# Reading a minibinder's interface with an IPT/TIG domain

The binder covers a largely hydrophobic patch of strands on an IPT/TIG domain-containing protein, along with the loops at its rim. It is a helical minibinder of 79 residues, and it meets this surface with its second and third helices. The structures and binding effects described here are all computed, and none has been measured.

Target sequence: MANVSAYRFVGPTTAITVTGTSSTSVTITPNGNDQVNFCGFLNTSANPVAITIAPAIAGTTTTAAAAVLPTGGNSSQSFVLGVSMSQPTVIAVPPSFAITAIGTAGTTLYVLPMVDQN

Starting binder: SNEERELRAFRRALERLHRQHMRQMRRVMRQNGSEEQREQIMGQFARNMKQLMKEAKNEAQAALIMQFMMRFQQEVEQL

Each trial makes one or more substitutions in the reference, the best design so far, and is judged against it. The starting binder is the first reference.

1. What does Glu36Thr do in the binder's second helix? The prediction comes out about level. Neither side chain keeps a steady contact with the target, which probably explains why dropping the charge matters so little. Glu36 stays.

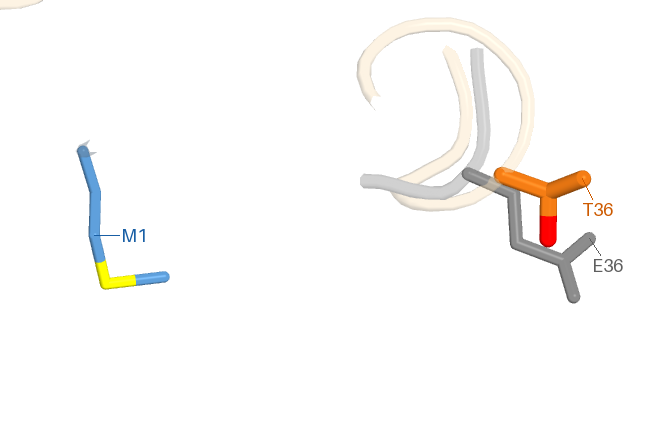
Glu36Thr with target Met1, in the colours of all the close-ups: old side chain gray, new one orange, target residues blue. In every panel, a dashed line is a polar contact in that particular model; some don't hold up in repeat predictions, and the text doesn't count them.

2. How does Arg47Met fare further along that helix? It comes out far behind in the prediction. Arg47 has no steady target contact in the starting design, yet with methionine the binder cannot be placed reliably. Losing a positive charge may matter, but the contacts don't explain the drop. Arg47 is retained.

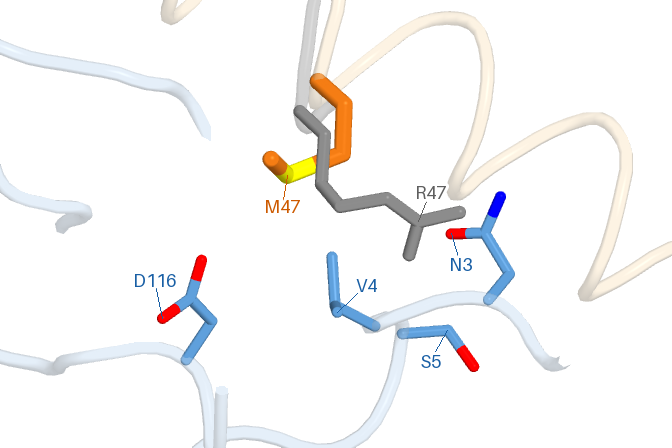
Arg47Met with target Asn3, Val4, Ser5 and Asp116.

3. What about Gln73His, in the third helix? The prediction puts it ahead. Like glutamine, histidine rests against target Thr89 and hydrogen-bonds to the backbone of target Val90, while binder Lys50 gains packing against target Asp116. The stiffer ring may hold the same polar contact more neatly. This design becomes the reference.

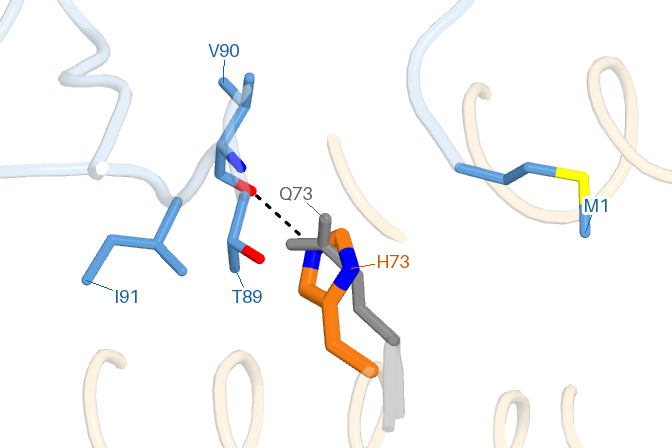
Gln73His with target Thr89, Val90 and Ile91.

4. What happens with Gly43Met+Ala46Leu, both in the second helix? The pair comes out ahead in the prediction. Met43 reaches target Tyr7 where glycine had no steady contact, and Leu46 lies against target Val90 where alanine met Phe38. Binder Arg47 now forms a salt bridge with target Asp116, and binder Lys50 and Met53 pick up target Val36, though Lys50 gives up its packing on Asn37 and Asp116. More hydrophobic burial is a plausible reason, but the credit can't be divided here. Both substitutions enter the reference.

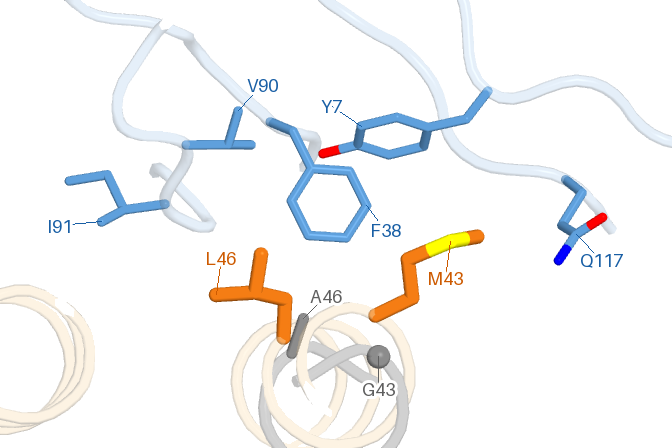
Gly43Met+Ala46Leu with target Tyr7, Phe38 and Val90.

5. Does Met70Leu, in the third helix, change anything? Predicted binding is about the same. Methionine sits among target Phe41, Phe79 and Ile91; leucine trades Phe41 for Ile53, and binder Gln67 loses touch with Phe79. This greasy patch seems to accept either shape. The reference keeps Met70.

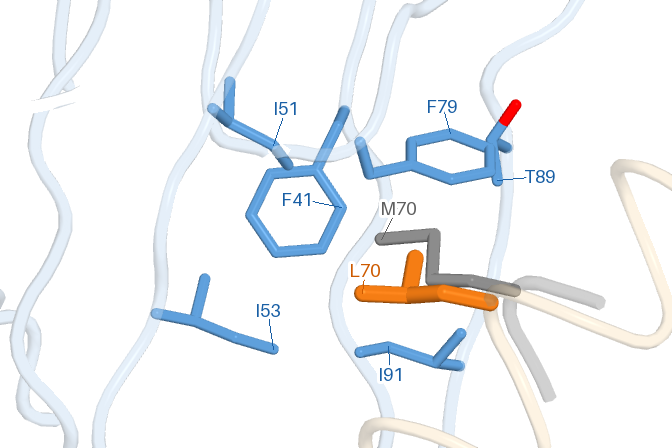
Met70Leu with target Phe41, Ile53, Phe79 and Ile91.

6. Where does Lys54Ile, in the second helix, leave the design? It finishes level in the prediction. Both side chains lean on target Val36, suggesting that lysine's hydrocarbon stem makes the contact and its charge is dispensable. The substitution is not carried forward.

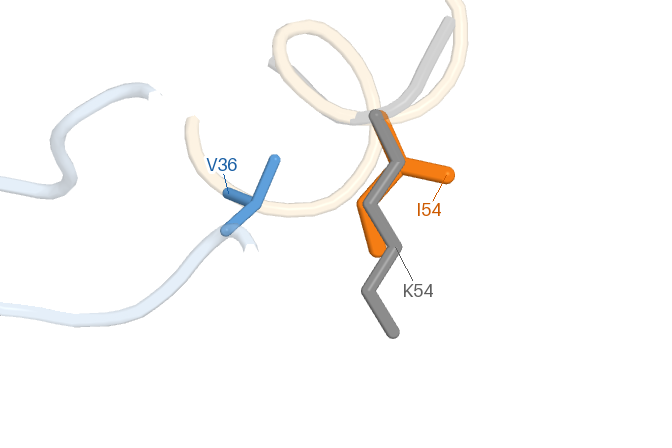
Lys54Ile with target Val36.

7. How does Ala63Gln+Met70Leu do in the third helix? The prediction is essentially unchanged. Gln63 keeps alanine's contact with target Pro55 and adds a hydrogen bond to the backbone of target Ile53, while Leu70 behaves as it did alone. The new bond brings no evident gain, perhaps because it only replaces bonds to water. Neither substitution is kept.

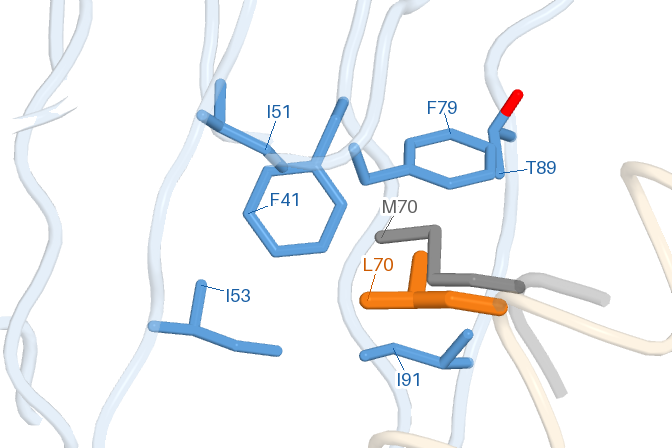
Met70Leu, from trial 7, with target Phe41, Ile53, Phe79 and Ile91.

8. What comes of Leu46Phe+Lys54Val in the second helix? This pair falls behind in the prediction. Val54 still touches target Val36, but Phe46 meets target Phe38 instead of Val90. The bridge from binder Arg47 to target Asp116 disappears, as does binder Lys50's contact with Val36. Since position 54 tolerated isoleucine, the bulky ring is the likelier cause, although it isn't tested alone. The reference stands.

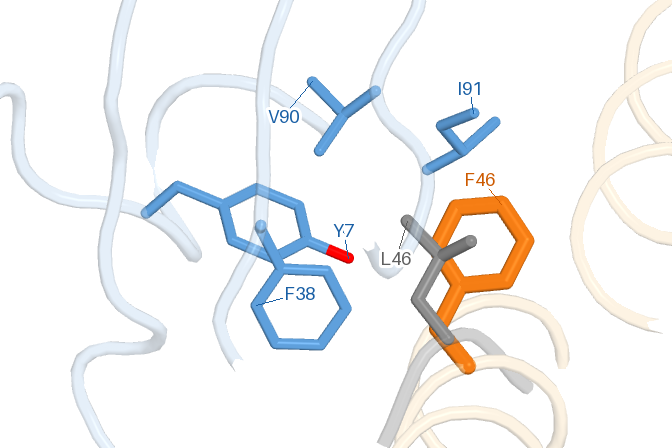
Leu46Phe with target Tyr7, Phe38 and Val90.

9. What is the effect of Asn58Arg, in the loop between the two contacting helices? The prediction stays about even. Both residues only graze target Ile57, so the added charge appears to find no partner. Asn58 remains.

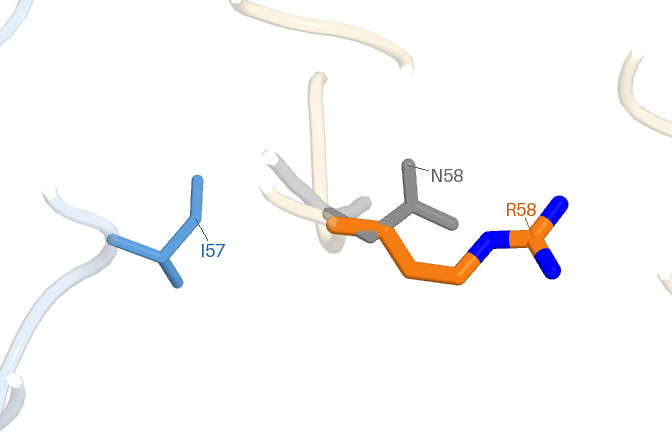
Asn58Arg with target Ile57.

10. How does Glu35Leu+His73Leu fare, with one substitution in each contacting helix? It lands far behind in the prediction. Position 35 stays peripheral, brushing target Met1 instead of Gln87. Leu73 leaves target Thr89 for Phe79, and its side chain cannot hydrogen-bond to the Val90 backbone. Binder Leu46 also loses Val90. The missing polar anchor is a reasonable suspect, but the two effects aren't separated. Both substitutions are dropped.

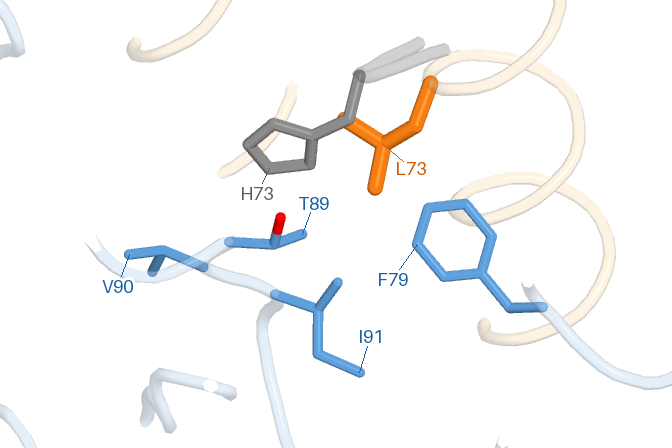
His73Leu with target Phe79, Thr89 and Val90.

11. What does Glu59Lys+His73Tyr do to the third helix? It comes out behind in the prediction. Glu59 lies against target Ala56 and Ile57, bonding to the latter's backbone; lysine moves along that loop to Thr60 and the backbone of Thr61. Tyr73 keeps histidine's contacts and adds packing on target Val90, but binder Leu46 loses that residue, Met70 loses target Phe41, and Arg47's salt bridge breaks. Crowding by tyrosine or the charge reversal could be responsible. Neither is adopted.

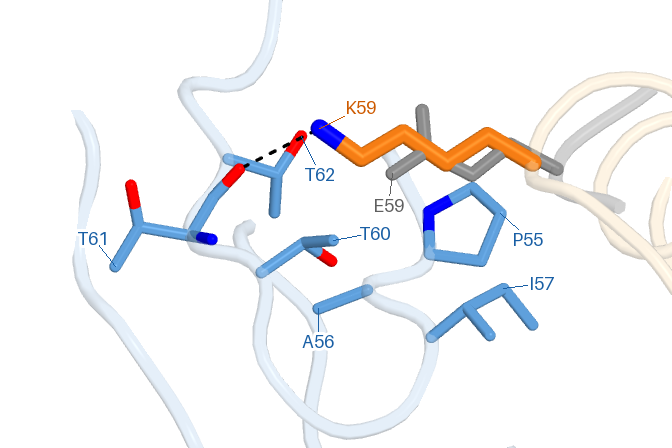
Glu59Lys with target Ala56, Ile57, Thr60 and Thr61.

12. How does Leu46Gln compare, back in the second helix? It trails the reference in the prediction. Glutamine hydrogen-bonds to target Tyr7 and the Val90 backbone and touches Phe38, but leucine's packing on Val90 and binder Arg47's salt bridge are gone. The polar bonds apparently fail to repay those losses, so Leu46 stays.

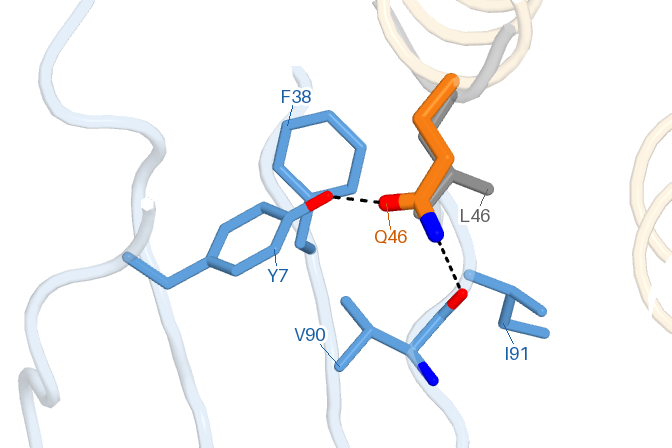
Leu46Gln with target Tyr7, Phe38 and Val90.

13. And Leu46Glu, at the same position? The prediction places it far behind. Glutamate hydrogen-bonds to target Tyr7, again without the Val90 packing or the Arg47 bridge. It fares worse than glutamine, plausibly because a charge is costly to bury beside hydrophobic residues. The reference is unchanged.

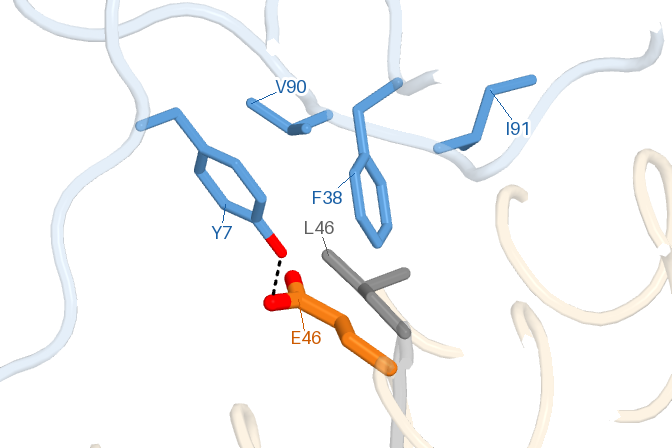
Leu46Glu with target Tyr7, Phe38 and Val90.

14. What follows from Glu35Gln+Lys50Glu in the second helix? The design comes out far behind in the prediction. Lys50 lays its stem across target Val36 and Phe38 and pairs its charge with Asp116; glutamate holds no steady contact. The binder shifts, and its Met53 and Lys54 lose Val36. Position 35 gives up only a glancing contact with target Gln87, so repulsion from Asp116 is the likelier explanation, though it isn't isolated. The pair is discarded.

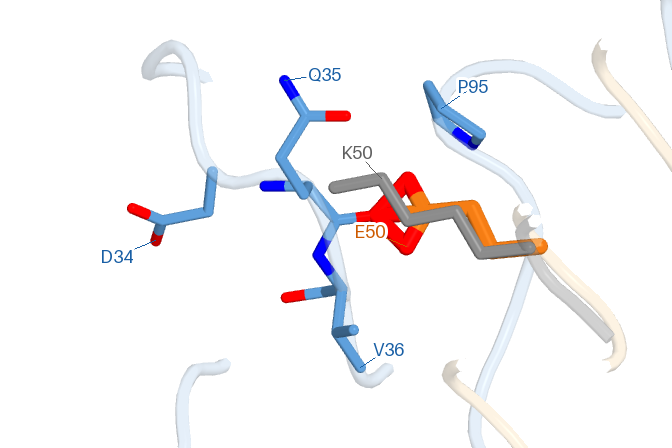
Lys50Glu with target Asp34, Gln35, Val36 and Pro95, the old binder laid onto the new pose.

15. What does Met66Gly do in the third helix? It drops far behind in the prediction. Methionine fills the space among target Ile53, Pro55 and Pro94, and with glycine no dependable binding pose emerges. Removing the side chain probably leaves a hole, and glycine may also loosen the helix. Met66 is retained.

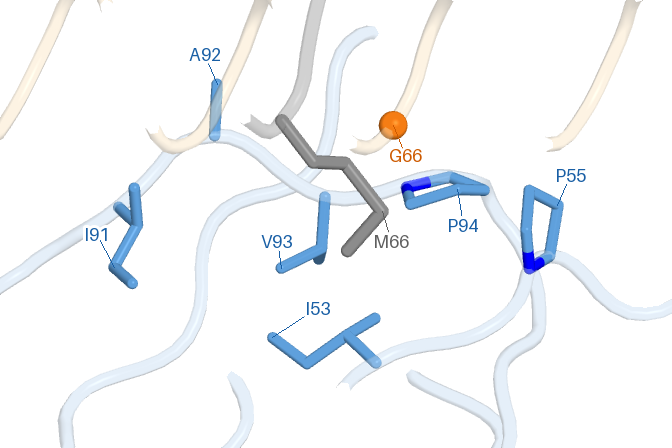
Met66Gly with target Ile53, Pro55 and Pro94.

16. How does His73Asn do in that helix? Here the design comes out behind in the prediction. Asparagine still touches target Thr89 but loses the hydrogen bond to the Val90 backbone, presumably because it is too short. New contacts from binder Glu39 and Leu46 to target Asn3 and Tyr7, respectively, don't appear to compensate. His73 stays.

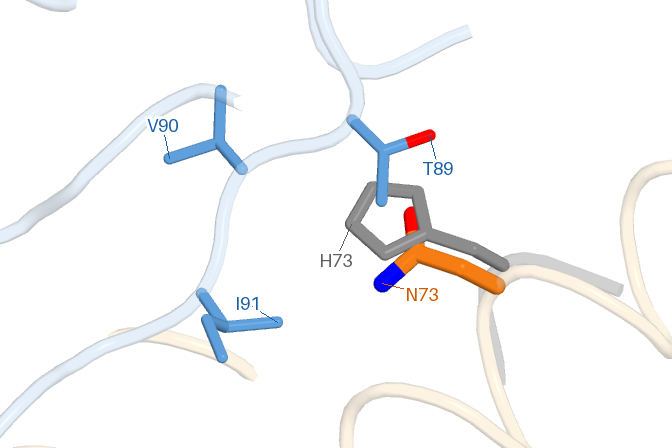
His73Asn with target Thr89, Val90 and Ile91.

17. What about Lys50Met, in the second helix? The prediction leaves it far behind, with no trustworthy placement of the binder. Methionine could mimic lysine's stem against target Val36 and Phe38, but cannot form the salt bridge to Asp116. Together with the glutamate result, this suggests the positive charge matters. The reference keeps Lys50.

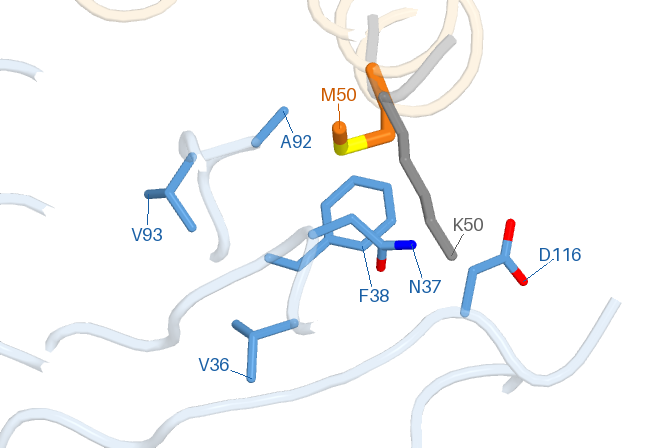
Lys50Met with target Val36, Phe38 and Asp116.

The best design is the one from trial 4, carrying Gly43Met+Ala46Leu+Gln73His. It comes out far ahead of the start in the prediction, with a confidently modelled interface.

Final binder: SNEERELRAFRRALERLHRQHMRQMRRVMRQNGSEEQREQIMMQFLRNMKQLMKEAKNEAQAALIMQFMMRFHQEVEQL

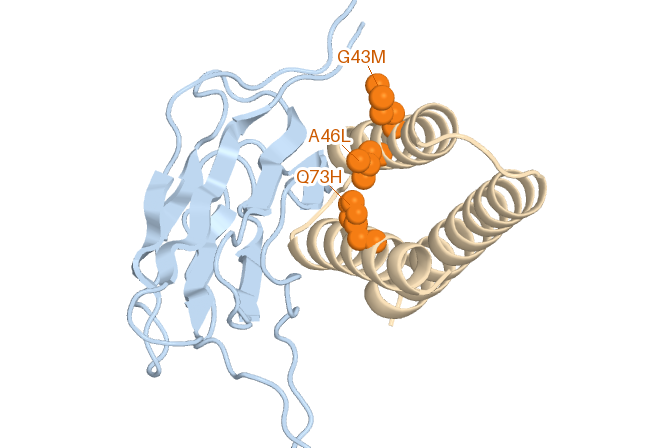
The whole final complex, with the target pale blue, the binder pale orange and the side chains that differ from the start as orange spheres.

For this target, the predictions favor a hydrophobic centre with a few well-placed polar anchors. Binder Met66 fills the space by target Ile53, Pro55 and Pro94, flanked by binder Met53 and Met69, and either methionine or leucine suits position 70 against target Phe79 and Ile91. Leucine on target Val90 is the preferred choice at binder position 46, accompanied by Met43 on target Tyr7.

The favored polar anchors are binder Lys50 and Arg47, both paired with target Asp116, and His73, which reaches the target's Val90 backbone. That hydrogen bond is not the whole story, since glutamine also makes it and does less well. Binder positions 36, 54, 58 and 63 accept the substitutions tried without a predicted gain.

The predictions argue against removing the positive charge at 47 or 50, emptying position 66, making position 46 polar or acidic, and shortening 73 to asparagine. More tentatively, because they come only in pairs, they also disfavor phenylalanine at 46 and leucine or tyrosine at 73.